Engineer: The target is an SgcJ/EcaC family oxidoreductase, with this sequence: MTQDAPAREEDVRRIKEMFTELEAAATAHDAVALNGRFTADVTFTVADGRRFDGWEQIHAHHEERLEHHAEGFRTWFEIDAMAFPTPDVAVVSARQLWSAPHGEGVNTGTWVLTRKNGAWWFCAVQNTGVTAGQVY

The starting nanobody, numbered sequentially along its chain, is: QVQLQESGGGLVQAGGSLRLSCAASGRTESILFMAWFRQTPGKEREFVAAIIFENEITLYADSVKGRLTISRGNAKNTVSLQMNVLKPDDTAVYYCAAYLSLSTGAKYYWGQGTQVTVSS

In silico complex, binder last:
């Protein structure tokens, strides 16, 4: 079943803005704002494979990371695909790029969102660090 | 846009208590969390406490844990900061903040601040 084209366009725009909000919060070293659109029961697997269950766990992880980021650290997202398996679920394929004075890199990830009461929320995130090794 | 109004500041002796309150008005449906920050002269504004509206998780700076408690007020979009066992080091202007997700992006909105003075 196809949603109204204007409603889908608004959902896409809003979800893209949520990634921009993540970028801004990370730049400001603001862990509370970074997690502001996560559900209470979010699951978040970070690029090295550790999994954090629930808002409080991933917030604590992000707070520690942001405390130790070097000045000049930047991060941003590039969205590669967005699908809506149902009108209230979005699945986003995104790369998170980062740069710092002494390095740069990319994580590829799947970001799952659910719509609740007219608003979108991140409910599951699986990030993977890009490696040169055994990926095939 | 949201407007924030703090109340409840004042002068108190060390070991005493105060209760701050903040009410948000305007486009409050977009509020993700509300928080308290504080600032002393010559220093940067520092985080004190936050409450996340979606899940009611509360967060505290280490310097205030066990003494200050943030909660939702009885009125919608109101938060309170119960401040117990106050120390002279808690003297500061306390700011209420709301973090909103708007069509133009997410950002903080700030109250005007309320003075808390703890005498020894």
């Amino acid at each position: 079943m196809t949603q109204d084209a204007p409603a889908r366009e608004e959902d896409v725009r809003r979800i893209k803005e949520m990634f921009t909000e993540l970028e801004a919060a990370a730049t400001a070293h603001d862990a509370v704002a970074l997690n502001g659109r996560f559900t209470a029961d979010v699951t978040f697997t970070v690029a090295d494979g550790r999994r954090f269950d629930g808002w409080e766990q991933i917030h604590a992880h992000h707070e520690e990371r942001l405390e130790h980021h070097a000045e000049g650290f930047r991060t941003w997202f590039e969205i590669d695909a967005m699908a809506f398996p149902t009108p209230d679920v979005a699945v986003v394929s995104a790369r998170q790029l980062w740069s710092a004075p002494h390095g740069e890199g990319v994580n590829t990830g799947t970001w799952v969102l659910t719509r609740k009461n007219g608003a979108w929320w991140f409910c599951a995130v699986q990030n993977t660090g890009v490696t040169a090794g055994q990926v095939y | 846009q949201v407007q924030l109004q703090e109340s409840g500041g004042g002068l108190v002796q060390a070991g005493g208590s105060l209760r701050l309150s903040c009410a948000a008005s305007g486009r409050t449906e977009s509020i993700l969390f509300m928080a308290w920050f504080r600032q002393t002269p010559g220093k940067e504004r520092e985080f004190v406490a936050a409450i996340i509206f979606e899940n009611e998780i509360t967060l505290y700076a280490d310097s205030v844990k066990g003494r200050l408690t943030i909660s939702r007020g009885n009125a919608k979009n109101t938060v309170s900061l119960q401040m117990n066992v106050l120390k002279p080091d808690d003297t500061a202007v306390y700011y209420c903040a709301a973090y909103l997700s708007l069509s133009t992006g997410a950002k903080y909105y700030w109250g005007q601040g309320t003075q808390v003075t703890v005498s020894s």

Analyst: All structures and binding effects here are model predictions, so experiments might show something different.

Engineer: What does changing F to I at position 33, in CDR1, together with I to W at position 57, in CDR2, do to the binder's affinity?

Analyst: It lowers the predicted affinity. Neither the starting design nor this mutant settles into a reliable position on the target, so contacts can't explain the drop or assign it to either edit. The starting design remains the baseline.

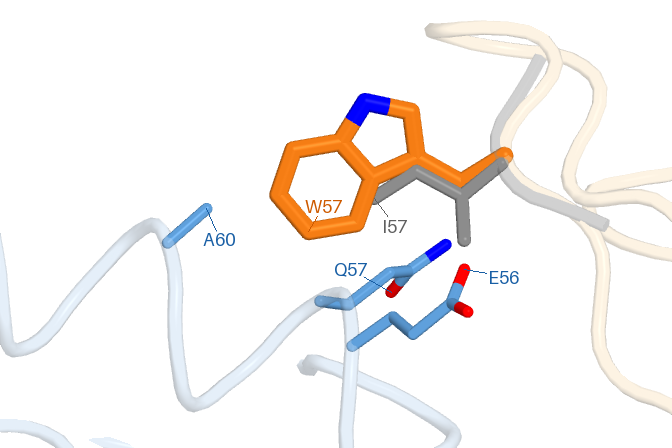
The I to W edit at position 57 near target E56, Q57 and A60, with the old binder laid onto the new pose, the old side chain gray, the new one orange and target residues blue. Here and below, any dashes link polar atoms that lie close in one sampled model; the description keeps to bonds found in a majority of the models.

Engineer: Would it bind better or worse after L to R at position 102, in CDR3?

Analyst: Neither; predicted binding is similar. The leucine has no dependable placement, and the arginine only grazes target E17. The opposite charges suit each other, but such a glancing approach probably adds little. The edit is not kept.

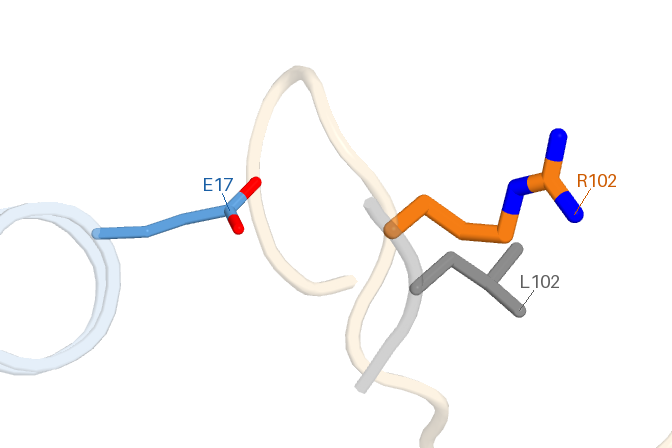
The L to R edit at position 102, beside target E17.

Engineer: Which way does binding move with S to R at position 101 and L to E at position 102?

Analyst: Downward, in the prediction. This puts opposite charges side by side in CDR3, but the binding arrangement is uncertain before and after, so I can't trace the loss to a contact. The baseline stays.

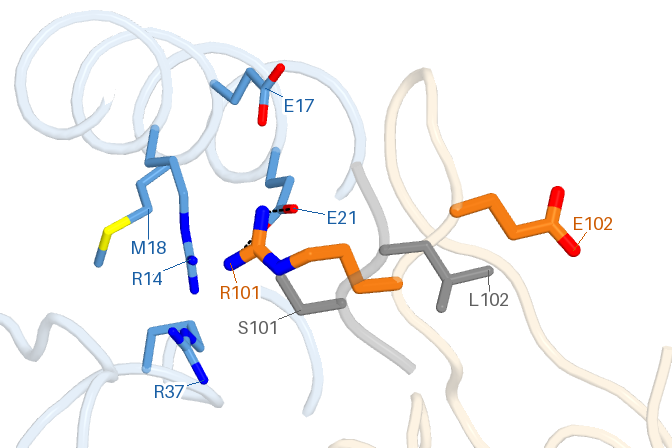
The edits S to R at position 101 and L to E at position 102, with target R14, E17, M18, E21 and R37.

Engineer: A colleague thinks I to Y at position 52, in CDR2, makes it bind more poorly than the baseline. Is that true?

Analyst: No, it is predicted to bind far more strongly. The binder goes from an uncertain placement to a defined one, with Y52 lying against target V32, G36 and W55 and hydrogen bonding to the backbone of V32. Tyrosine offers a broad ring for that largely nonpolar patch and a hydroxyl for the backbone. Isoleucine has neither, which may be why it fails to fix the binder in place. This mutant becomes the baseline.

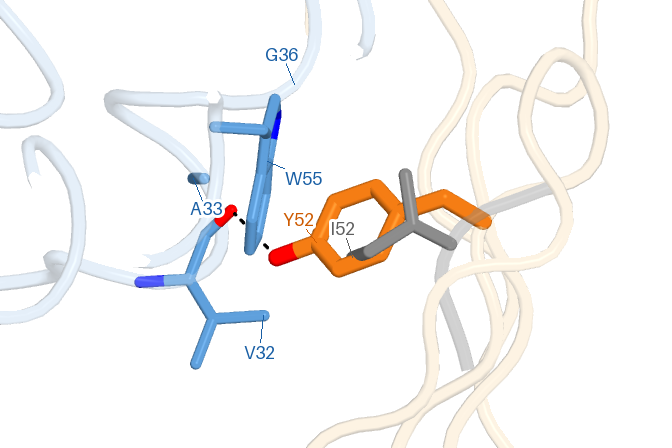
The I to Y edit at position 52, with target V32, A33, G36 and W55.

Engineer: How does Y to K at position 99, in CDR3, affect affinity?

Analyst: It lowers the predicted affinity sharply. Binder Y99 rests on target A33, and with lysine the whole binder loses its defined placement. A flat ring can cover alanine's small methyl group, while a flexible, charged chain is probably a poor substitute. We keep Y99.

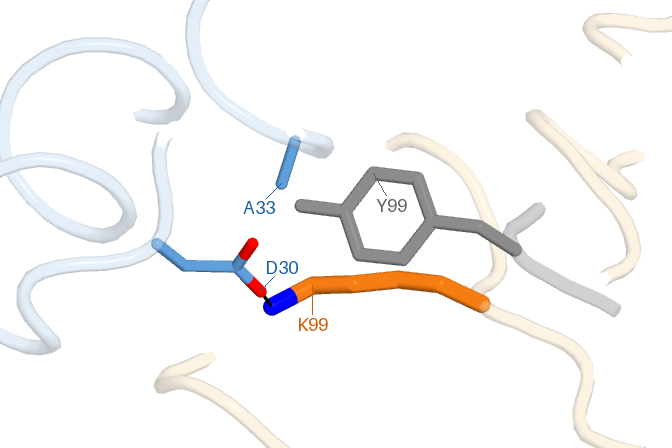
The Y to K edit at position 99, near target D30 and A33.

Engineer: Is binding better or worse with Y to S at position 52 and Y to H at position 99?

Analyst: Much worse, according to the model. The baseline has Y52 on target V32, G36 and W55, and Y99 on target A33; the mutant has no trustworthy arrangement. Serine retains a hydroxyl but is probably too short to reach the V32 backbone, and histidine is smaller and more polar than tyrosine. Either edit could be responsible, and both tyrosines stay.

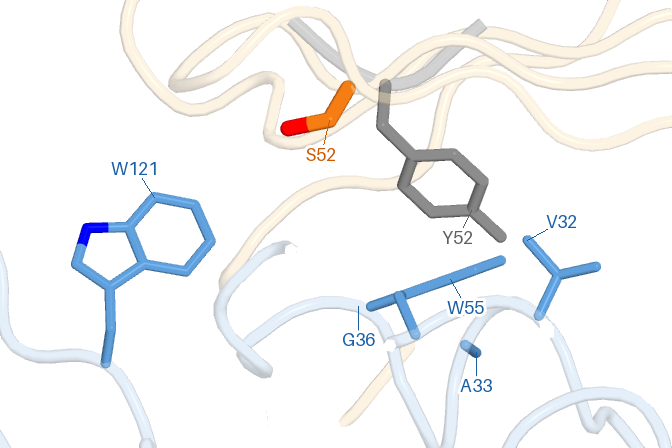
The Y to S edit at position 52, with target V32, A33, G36, W55 and W121.

Engineer: In which direction does binding go with S to V at position 101 and Y to Q at position 108, both in CDR3?

Analyst: Steeply downward, as computed. In the baseline, S101 hydrogen bonds to target R14 and E21, while Y108 both leans on and hydrogen bonds to target D30. Valine has no hydroxyl to offer those charged helix residues, and glutamine lacks the ring. The mutant's placement becomes uncertain, and this pairing can't tell us which loss matters more. Neither edit is kept.

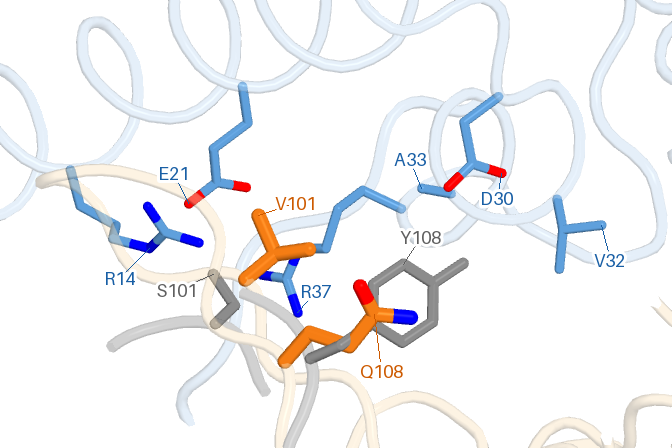
The edits S to V at position 101 and Y to Q at position 108, laid onto the baseline's pose, with target R14, E21, D30, V32, A33 and R37.

Engineer: My colleague expects N to L at position 55, in CDR2, to weaken binding. Do you agree?

Analyst: No, predicted binding is stronger. Binder N55 touches only target A40, whereas leucine also reaches target T39, W55 and W121. Burying a nonpolar side chain against those tryptophans plausibly accounts for the gain. This is the new baseline.

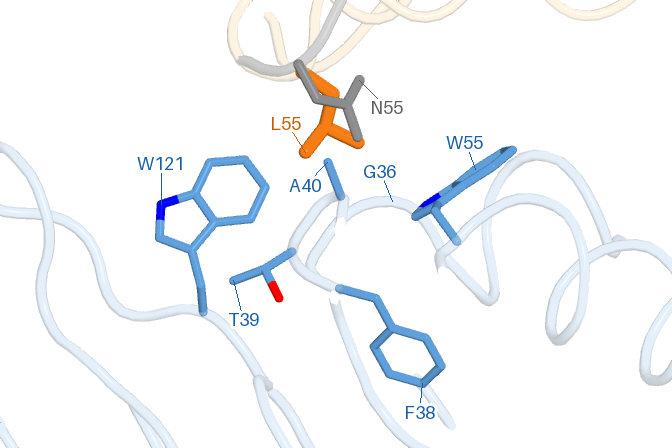
The N to L edit at position 55, with target G36, F38, T39, A40, W55 and W121.

Engineer: What happens to affinity with L to Q at position 55 plus L to R at position 102?

Analyst: It rises in the prediction. Binder Q55 gives up leucine's contacts with target T39, W55 and W121, but keeps A40 and hydrogen bonds to the backbone of target G36 and F38. Glutamine carries the same amide as the original asparagine on a longer arm, which may let it reach that loop. Binder I57 also gains contact with target E56.

At binder position 102, leucine skims target E17 and E21, and arginine skims those and R14. Arginine alone made little difference earlier, so I suspect the glutamine, but that was a different baseline and the credit remains unassigned. Both edits carry forward.

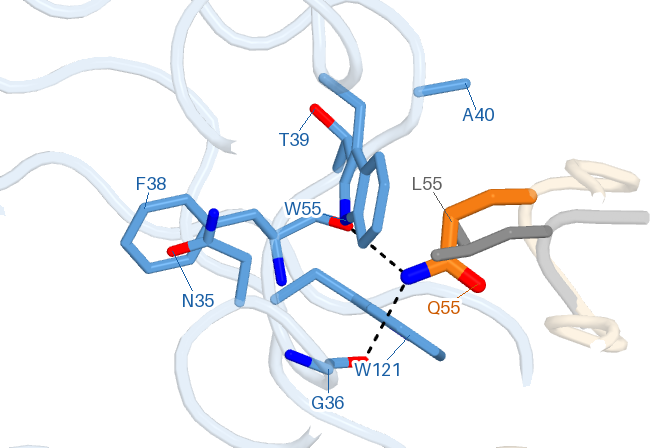
The L to Q edit at position 55, with target N35, G36, F38, T39, A40, W55 and W121.

Engineer: Would it bind better or worse after F to W at position 33 and Q to E at position 55?

Analyst: Far worse, the model suggests. Binder F33 sits against target V32 and A33, and binder Q55 bonds to the G36 and F38 backbone; the mutant can't be placed with confidence. Tryptophan may be too bulky for its spot. Glutamate has glutamine's length, but it is charged and cannot donate hydrogen bonds to backbone carbonyls. Either could cause the loss, and the baseline stands.

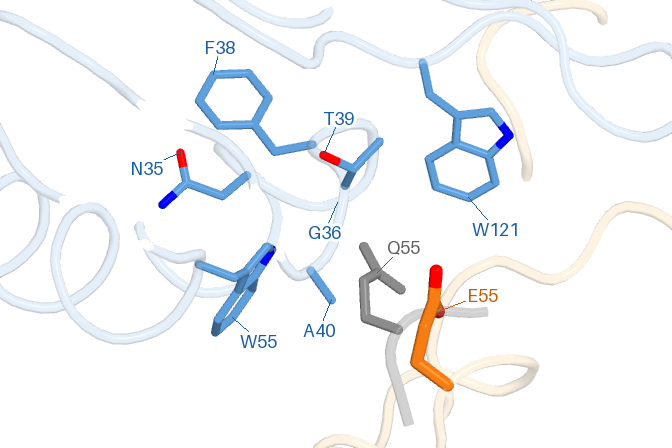
The Q to E edit at position 55, laid onto the baseline's pose, with target N35, G36, F38, T39, A40, W55 and W121.

Engineer: Which way does Y to L at position 108 shift binding?

Analyst: Far downward, in the model. Tyrosine lies against target D30 and hydrogen bonds to it, while leucine holds no lasting contact with the target. It is shorter and has no donor for the aspartate, so hydrophobic bulk alone seems insufficient here. Y108 stays.

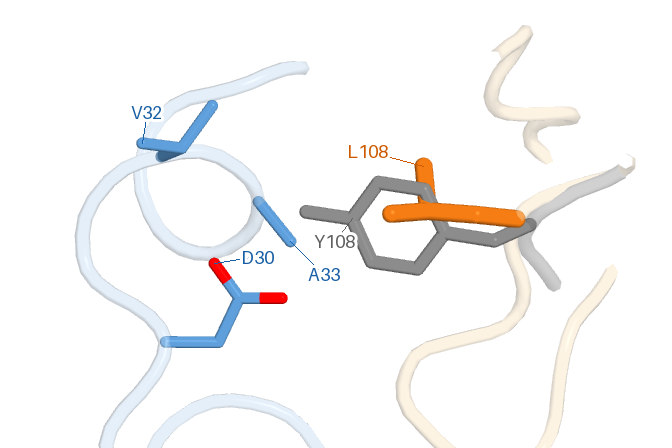
The Y to L edit at position 108, with target D30, V32 and A33.

Engineer: My colleague thinks Y to Q at position 108, this time alone, binds more poorly than the baseline. Is that so?

Analyst: Yes, predicted binding is much poorer. Glutamine can donate a hydrogen bond, yet it keeps no stable contact with target D30 or anything else on the target. That suggests tyrosine's reach and rigidity matter as well as its polar tip.

The rest of the interface shifts too. Binder L32, Y52 and A106 lose their packing against target G36, V32 and E21, respectively. Binder Q55 picks up target T39, S101 hydrogen bonds to target R37, and K107 forms a salt bridge with target E21, but these evidently don't compensate. The baseline is unchanged.

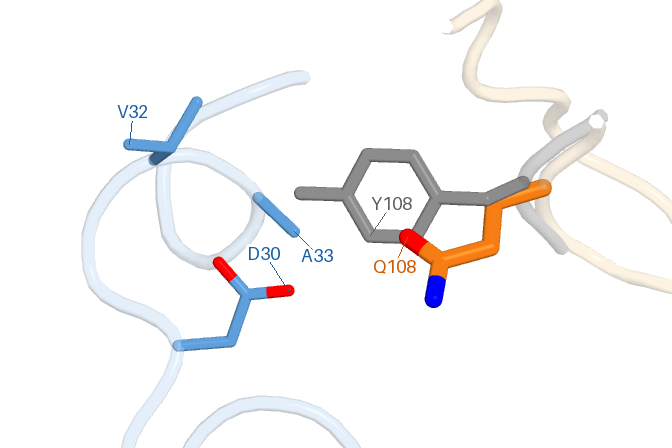
The Y to Q edit at position 108, with target D30, V32 and A33.

Engineer: What do F to R at position 33 and R to E at position 102 do to affinity?

Analyst: They greatly lower the predicted affinity, and the binder's placement becomes unreliable. Binder F33 covers the nonpolar target residues V32 and A33, an awkward setting for arginine's charge. Binder R102 only brushes target R14, E17 and E21, but a glutamate there might be repelled by the acidic pair. I can't separate these effects, and neither edit is kept.

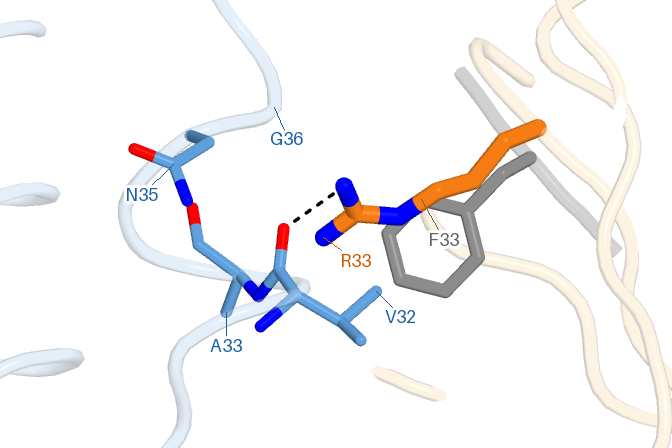
The F to R edit at position 33, with target V32, A33, N35 and G36.

Engineer: Better or worse with Y to D at position 108?

Analyst: Far worse, by prediction. Tyrosine's hydrogen bond and packing with target D30 give way to a negative charge close to that aspartate. Binder Q55 gains contact with target T39 and W121, but Y52 no longer packs against target V32, I57 leaves target E56, and S101 loses its bond to target E21. Repulsion probably contributes, although neutral leucine and glutamine also fare badly, so losing the tyrosine may be the main cost. We keep Y108.

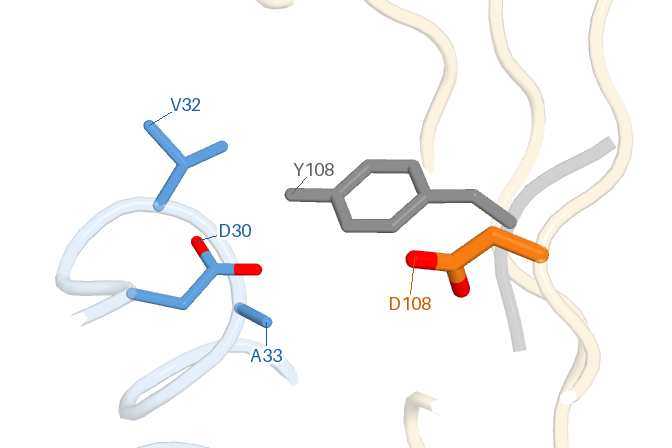
The Y to D edit at position 108, with target D30, V32 and A33.

Engineer: Where does binding go with L to F at position 59, in CDR2, and T to D at position 104, in CDR3?

Analyst: Downward, in the prediction. Binder L59 contacts target H59, and phenylalanine adds target W55. Binder T104 just grazes target E17, while aspartate makes no persistent contact, perhaps because the like charges repel. Elsewhere, binder Q55 gains target T39, but L32 loses target G36 and I57 loses target E56. The larger ring may nudge the binder out of position, though neither edit is isolated. The baseline holds.

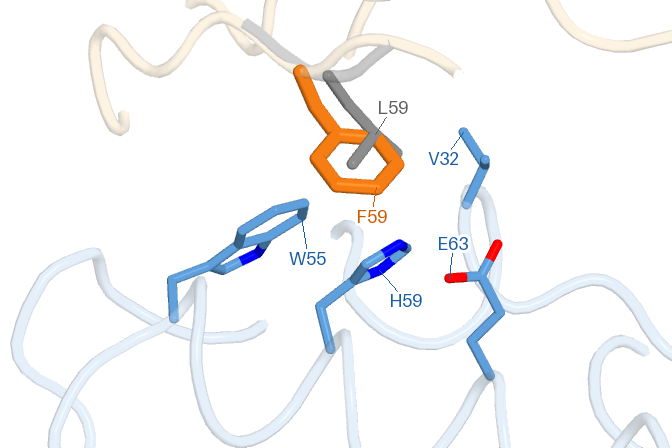
The L to F edit at position 59, with target V32, W55, H59 and E63.

Engineer: Which design comes out best overall?

Analyst: The one with I to Y at position 52, N to Q at position 55 and L to R at position 102. It has a confidently modelled interface and is predicted to bind far better than the start. Its sequence is: QVQLQESGGGLVQAGGSLRLSCAASGRTESILFMAWFRQTPGKEREFVAAIYFEQEITLYADSVKGRLTISRGNAKNTVSLQMNVLKPDDTAVYYCAAYLSRSTGAKYYWGQGTQVTVSS

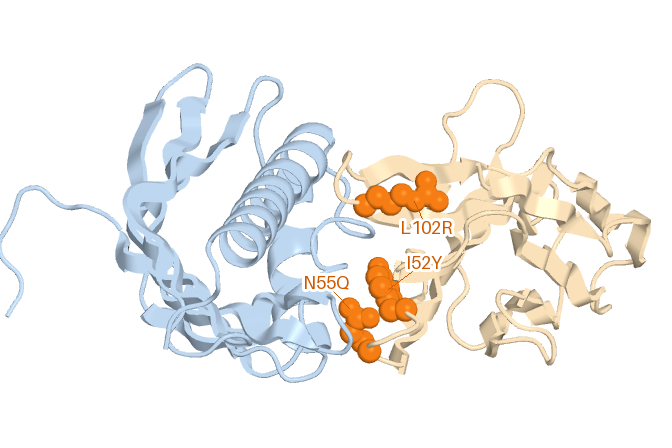
The whole final complex, with the target pale blue, the binder pale orange and the side chains that differ from the start as orange spheres.

Engineer: So what does this target want from a binder?

Analyst: The predictions favor aromatic side chains around the target's D30, V32 and A33. The clearest cases are tyrosines at binder position 52, for packing and a bond to the V32 backbone, at 99, to cover A33, and at 108, to engage D30. Binder F33 and framework F47 complete the cover over V32. At binder position 55, they favor a neutral side chain that reaches further than asparagine, either leucine against the tryptophans or, in the best design, glutamine bonding to the G36 and F38 backbone.

Other contacts in that design are not tested singly. Binder S101 offers a small hydroxyl to target R14 and E21, E54 forms a salt bridge with target K116, and L32, I57, L59 and A106 add packing. Arginine is tolerated at position 102, with no clear benefit of its own.

The predictions argue against giving up any of those tyrosines, whether for a charge at 99 or for a nonpolar, polar or acidic substitute at 108. More tentatively, since the evidence comes from paired edits, they disfavor replacing F33 or adding acidic side chains at binder positions 55, 102 and 104.